# Designing a minibinder for ttg2D

The target is toluene tolerance protein ttg2D from Pseudomonas putida.

Target sequence: AQTPHDVVQGTTTELLGDLKANKEQYKSNPNAFYDALNRILGPVVDADGISKSIMTVKYSRKATPEQMQRFQENFKRSLMQFYGNALLEYNNQGITVDPAKADDGKRASVGMKVTGNNGAVYPVQYTLENIGGEWKVRNVIVNGINIGKLFRDQFADAMQRNGNDLDKTIDGWAGEVAKAKQAADNSPEKTVK

Starting binder: DEDEGMSPDELLERFFDDLREFDEKNGFTLADFFRQMRRFRRALRRNGFSSSEFVREVREVFFFGFIFFIS

Predicted structure:
């Protein structure tokens, strides 16, 4: 069985190699790219756990299995719409997965460093859970920014705007990134205090 | 202005510092993320730098956060 470290290292190596080998095919056939991502990442990602974490118990306990499946699919496709081409254009200088750390057999953390073009180093931390004897990714923290929390906050905001209508929020999820970008472009600048 | 004379590395560090501060608070959304990207782009241009290279670098770094949510 793979360790948490082997899951992250092996998946990263496979994904980058597949992108390098198939970039031109994926540019002209987005469905082939989507299928490749599902094939490579699907076995090592806890999609159900991620979805529940984004919805929180407040909403996920009210969701039917069909609503959960529909959210998972809409969520994946929305990210593909906005980040698919960026993924194909990936040309980073270096990626190093940090040495393995001890785990308690239930949860693990795996660090990775991404080196940018100007020598800056960006730490990335993956959180994994042991599900049925297999380690699967549950969350990612990019240079200190909790990606799961970002999407959780976005979901809560969308639910509030949609009057707590779960179906409306799920069905509209593909447009949430575009809506957020448009809102940001039209808003006064906001300063963090 | 407060970003006058800052290097691209300093501007990039501030971008991530500001995002981390948002992340510590309730209500950090994609709109906040895109707004900070716009500020970063404008600060780079105001200091005489091309913004496209550095924005791409930020997107590539976030690639590793988002790919595990795509599957």
């Amino acid at each position: 069985a793979q360790t948490p470290h082997d899951v992250v290292q092996g998946t990263t190596t496979e994904l980058l190699g597949d992108l390098k080998a198939n970039k031109e095919q994926y540019k002209s056939n987005p469905n082939a790219f989507y299928d490749a991502l599902n094939r490579i990442l699907g076995p090592v990602v806890d999609a159900d756990g991620i979805s529940k974490s984004i919805m929180t118990v407040k909403y996920s306990r009210k969701a039917t299995p069909e609503q959960m499946q529909r959210f998972q699919e809409n969520f994946k496709r929305s990210l593909m719409q906005f980040y698919g081409n960026a993924l194909l254009e990936y040309n980073n200088q270096g990626i190093t997965v940090d040495p393995a750390k001890a785990d308690d057999g239930k949860r693990a953390s795996v660090g990775m460093k991404v080196t940018g073009n100007n020598g800056a180093v960006y730490p990335v931390q993956y959180t994994l859970e042991n599900i049925g004897g297999e380690w699967k990714v549950r969350n990612v923290i990019v240079n200190g920014i909790n990606i799961g929390k970002l999407f959780r906050d976005q979901f809560a905001d969308a639910m509030q705007r949609n009057g707590n209508d779960l179906d409306k929020t799920i069905d509209g999820w593909a447009g949430e990134v575009a809506k957020a970008k448009q809102a940001a472009d039209n808003s006064p600048e906001k300063t963090v205090k | 202005d407060e970003d006058e004379g800052m290097s691209p590395d300093e501007l990039l560090e501030r971008f991530f510092d500001d995002l981390r501060e948002f992340d510590e608070k309730n209500g950090f959304t994609l709109a906040d993320f895109f707004r900070q990207m716009r500020r970063f782009r404008r600060a780079l241009r105001r200091n005489g730098f091309s913004s496209s290279e550095f924005v791409r670098e930020v997107r590539e770094v976030f690639f590793f956060g988002f790919i595990f949510f795509i599957s």

All structures and outcomes here are computed predictions about the binding interface, not measurements.

## The binder's C-terminal end

Problem: How does the starting template respond to threonine 29 to leucine, phenylalanine 66 to tyrosine, isoleucine 67 to phenylalanine and serine 71 to tryptophan?

Solution: The variant is a poorer predicted binder and is dropped. Trp71 hydrogen-bonds to target Asn38, but the binder shifts and loses hydrogen bonds to target Lys149 and Asp153. The combined bulk may displace it.

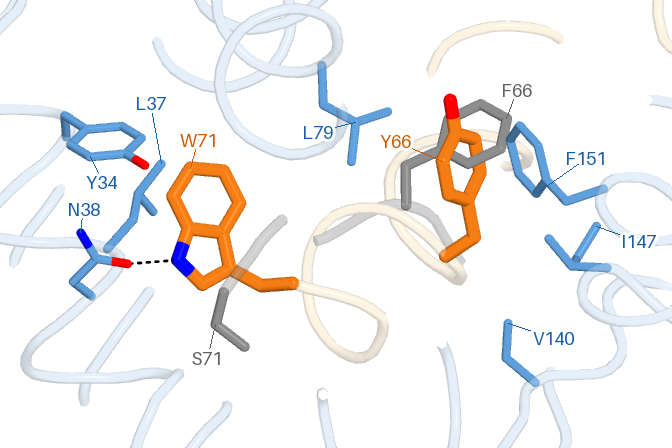
Serine 71 to tryptophan and phenylalanine 66 to tyrosine (old gray, new orange), with target Asn38 and Phe151 in blue. Throughout, dashed lines are the polar contacts of just the one model drawn; the text counts only contacts that most of the models share.

Problem: What about phenylalanine 28 to arginine, arginine 59 to valine and serine 71 to glutamate?

Solution: The set is predicted to be harmless, and the template stays. Arg28 loses hydrophobic packing against target Ile145 and Leu150, perhaps offset by Val59 meeting target Tyr83 and Glu71 bonding to target Asn38's backbone.

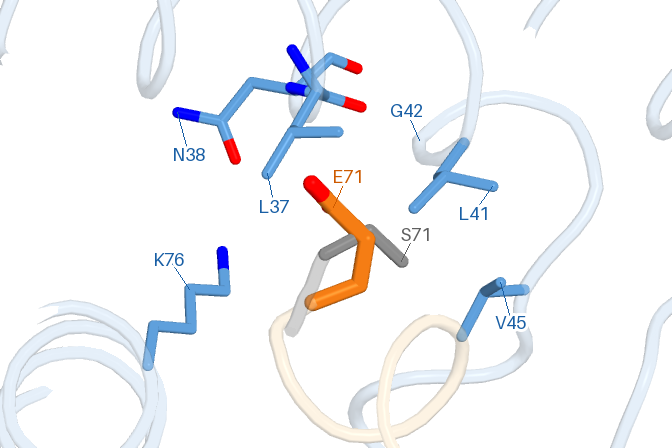
Serine 71 to glutamate, with target Asn38 and Leu41.

Problem: What follows from aspartate 23 to serine, valine 61 to phenylalanine and isoleucine 70 to leucine?

Solution: These edits are computed to be unfavorable and are discarded. Phe61 touches more of the target, yet Ser23 loses the hydrogen bond to target Asn146, and binder Glu57 its bond to target Tyr122. Extra packing may not repay those losses.

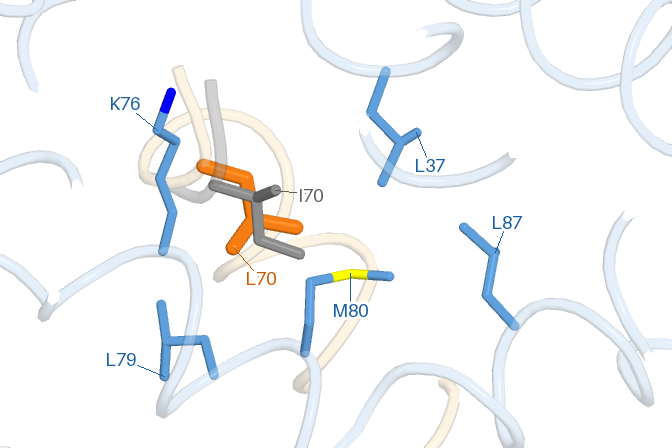
Isoleucine 70 to leucine, with target Leu79 and Met80.

Problem: How do phenylalanine 22 to isoleucine and isoleucine 70 to glutamine fare?

Solution: The pair is computed to be neutral, so the template stands. Position 22 has no lasting target contact either way. Gln70 still lies against target Leu37, suggesting this spot tolerates a polar side chain.

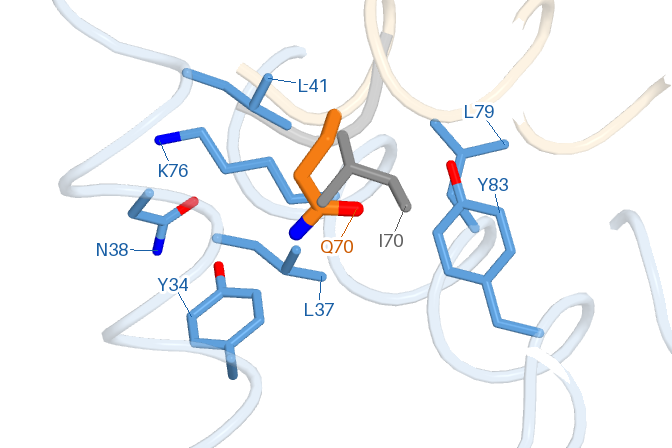
Isoleucine 70 to glutamine, with target Leu37 and Lys76.

Problem: What happens with leucine 19 to methionine, arginine 38 to phenylalanine, arginine 39 to histidine and isoleucine 70 to tyrosine?

Solution: This far poorer predicted binder is set aside. It cannot be placed reliably, so contacts cannot explain why. In the template, Arg38 bonds to target Asp185's backbone and Ile70 rests against target Leu37 and Leu79.

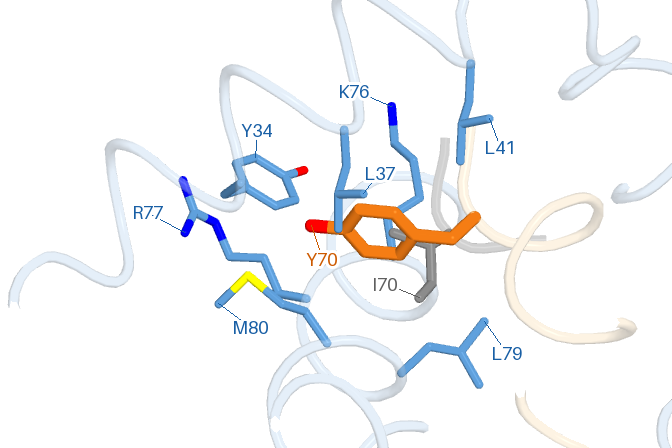
Isoleucine 70 to tyrosine, with target Leu37 and Leu79.

Problem: What do phenylalanine 28 to leucine, glutamate 60 to aspartate and serine 71 to histidine do?

Solution: They give a better predicted binder, which becomes the template. Leu28 retains target Leu150 and Asp153, Asp60 retains target Tyr90, and His71 only grazes the target. The contacts leave the gain unexplained.

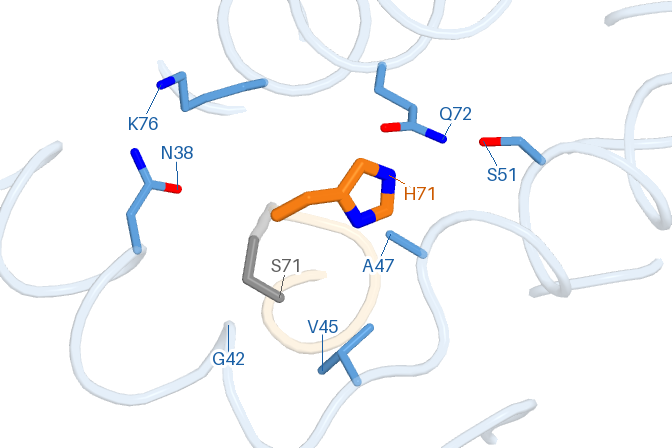
Serine 71 to histidine, with target Asn38 and Val45.

## Along the binder's helices

Problem: How does this template take phenylalanine 34 to leucine and phenylalanine 64 to tyrosine?

Solution: The pair is predicted to be very harmful and is dropped. The smaller Leu34 loses target Phe82 and Val177. Tyr64 gains contacts but loses target Met112, and its hydroxyl may suit the nonpolar target Ile95 and Val114 poorly. Either edit could be responsible.

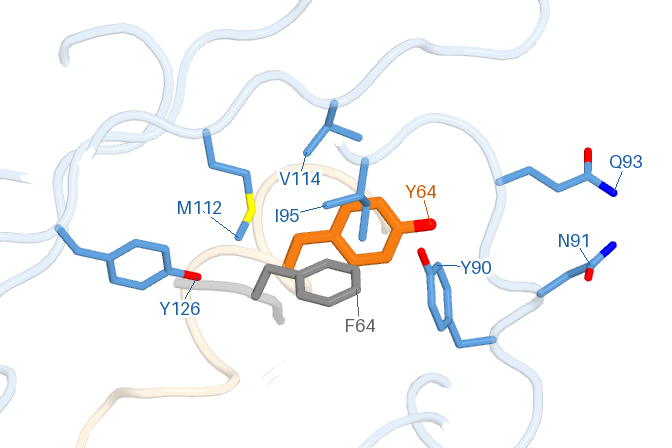
Phenylalanine 64 to tyrosine, with target Ile95, Met112 and Val114.

Problem: What comes of leucine 28 to phenylalanine, arginine 38 to lysine and glutamate 57 to isoleucine?

Solution: Predicted binding is about level, and the template remains. Lys38 keeps a hydrogen bond to target Asp185's backbone. Ile57 gives up bonds to target Asn117 and Tyr122, while binder Asp9 gains one to target Asn118, possibly compensating.

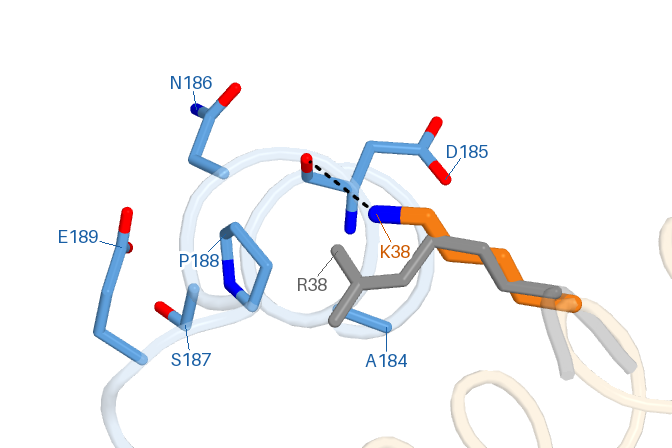
Arginine 38 to lysine, with target Ala184 and Asp185.

Problem: And glutamate 57 to tyrosine with isoleucine 67 to leucine?

Solution: Together they are predicted to be harmless, but are not kept. Tyr57 still hydrogen-bonds to target Asn117, and the similarly hydrophobic Leu67 preserves contact with target Leu37 and Leu41.

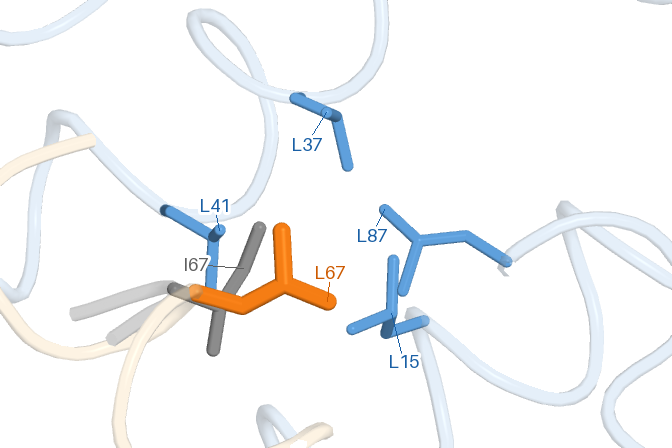
Isoleucine 67 to leucine, with target Leu37, Leu41 and Leu87.

Problem: What is the effect of aspartate 23 to glutamine and arginine 56 to lysine?

Solution: It is computed to be favorable, and both edits enter the template. Gln23 trades a salt bridge with target Lys149 for a hydrogen bond to target Asn146's backbone, and being neutral, plausibly relieves repulsion from target Asp153. Lys56 bonds to target Glu89's backbone, so either may contribute.

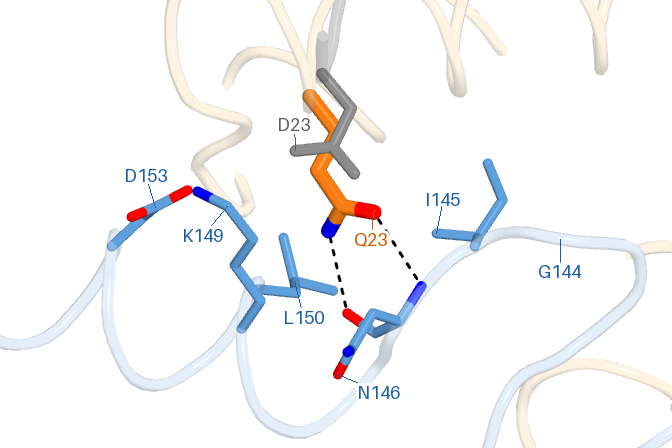
Aspartate 23 to glutamine, with target Asn146, Lys149 and Asp153.

Problem: Where do arginine 38 to lysine and isoleucine 67 to valine lead?

Solution: The variant is a comparable predicted binder, leaving the template unchanged. Lys38 exchanges some hydrogen bonding for a salt bridge with target Glu189. Val67 swaps target Leu37 and Leu41 for the equally nonpolar Leu15 and Leu87.

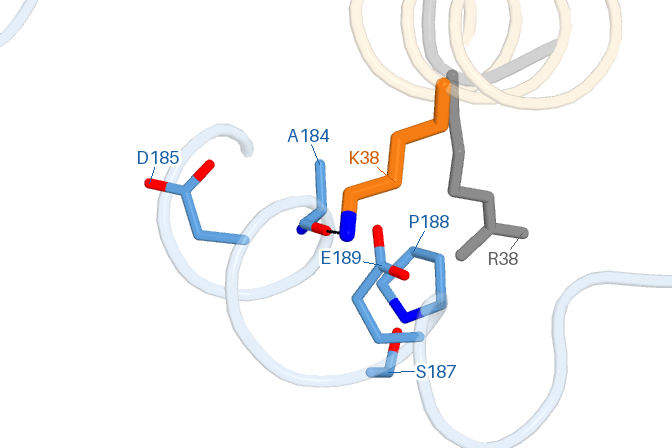
Arginine 38 to lysine, with target Ala184 and Glu189.

Problem: What results from alanine 31 to leucine, arginine 38 to lysine, glutamate 57 to isoleucine and phenylalanine 68 to proline?

Solution: The set is predicted to be slightly helpful and is carried forward. Leu31 reaches target Ala183 and Ala184. Pro68 keeps target Tyr126 and Val137 but sheds the phenyl ring's other contacts, and Ile57 disengages. Elsewhere, binder Asp9 and Glu13 gain hydrogen bonds to target Asn118 and Asn143. No single edit can be credited.

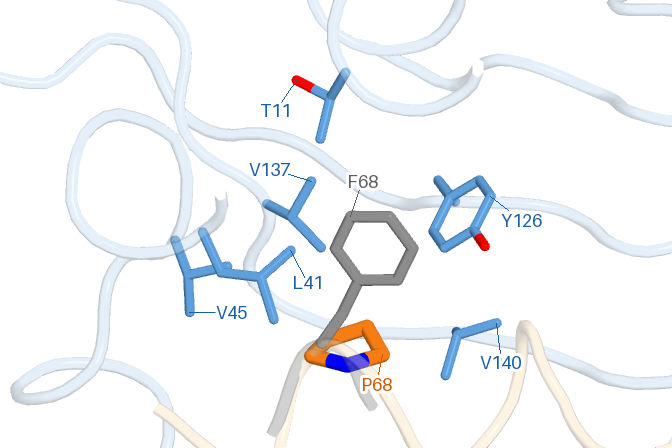
Phenylalanine 68 to proline, with target Tyr126 and Val137.

## The binder's aromatic contacts

Problem: How do glutamate 13 to serine, glutamine 23 to tyrosine, phenylalanine 62 to tyrosine and phenylalanine 63 to tryptophan perform?

Solution: They are computed to be strongly unfavorable, so the template holds. Ser13 and Tyr23 lose hydrogen bonds to target Asn143 and Asn146. Trp63 loses target Leu15, Tyr83 and Tyr90, suggesting the larger ring fits less well.

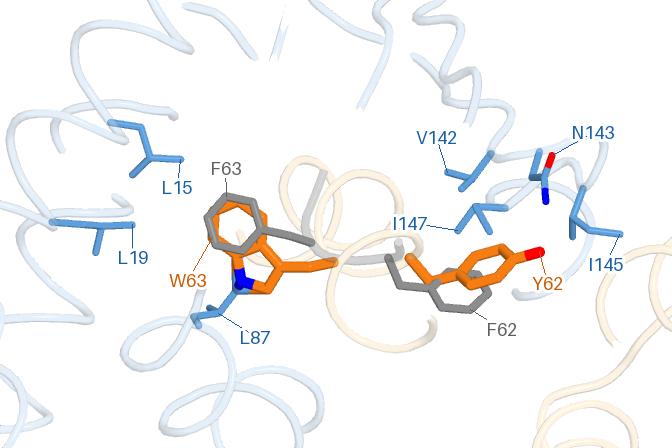
Phenylalanine 63 to tryptophan and phenylalanine 62 to tyrosine, with target Leu87 and Val142.

Problem: What about phenylalanine 16 to aspartate, glutamine 23 to tyrosine, glycine 27 to glutamine and isoleucine 70 to tryptophan?

Solution: The result is a much poorer predicted binder, which is discarded. Its placement is too uncertain to reveal a cause. A charge may be unwelcome where Phe16 covered target Val142 and Ile145, and Trp70 may be too bulky.

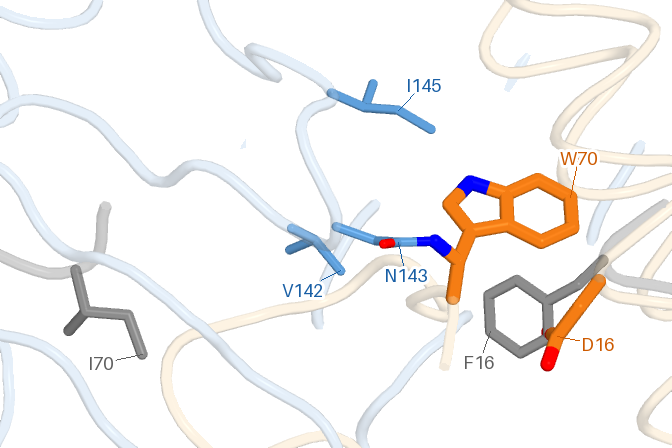
Isoleucine 70 to tryptophan and phenylalanine 16 to aspartate, with the old binder overlaid on the new pose beside target Val142, Asn143 and Ile145.

## The whole interface

The best design, a far better predicted binder than the start, carries Gln23, Leu28, Leu31, Lys38, Lys56, Ile57, Asp60, Pro68 and His71.

Final binder: DEDEGMSPDELLERFFDDLREFQEKNGLTLLDFFRQMKRFRRALRRNGFSSSEFVKIVRDVFFFGFIPFIH

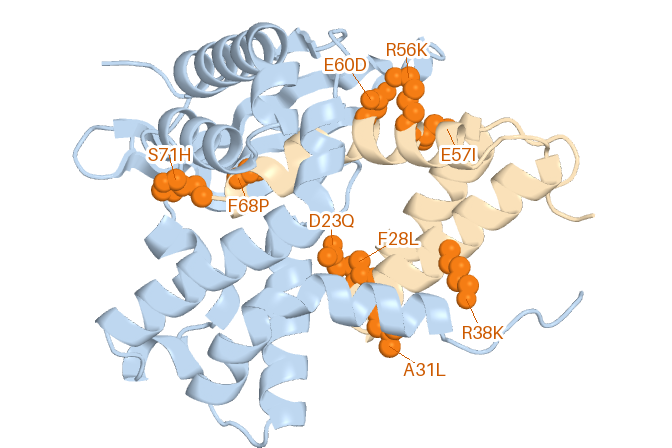
The final complex, with the target pale blue, the binder pale orange and changed side chains as orange spheres.

The predictions favor a hydrophobic third helix, with binder Phe63 against target Leu15 and Leu87, Phe64 against target Ile95 and Met112, and Phe66 and Phe69 against target Ile147 and Phe151. Binder Phe16, Leu30 and Phe34 extend that nonpolar surface. Around it, they favor hydrogen bonds to the target's backbone from a neutral glutamine at binder position 23 and lysine or arginine at 38. Binder positions 28, 57 and 71 accept varied chemistry.

Although the evidence comes from combined edits, the predictions argue against enlarging or adding hydroxyls to the binder's rings at 62, 63, 64 and 66, shrinking Phe34, charging position 16, or placing aromatics at 23 or 70.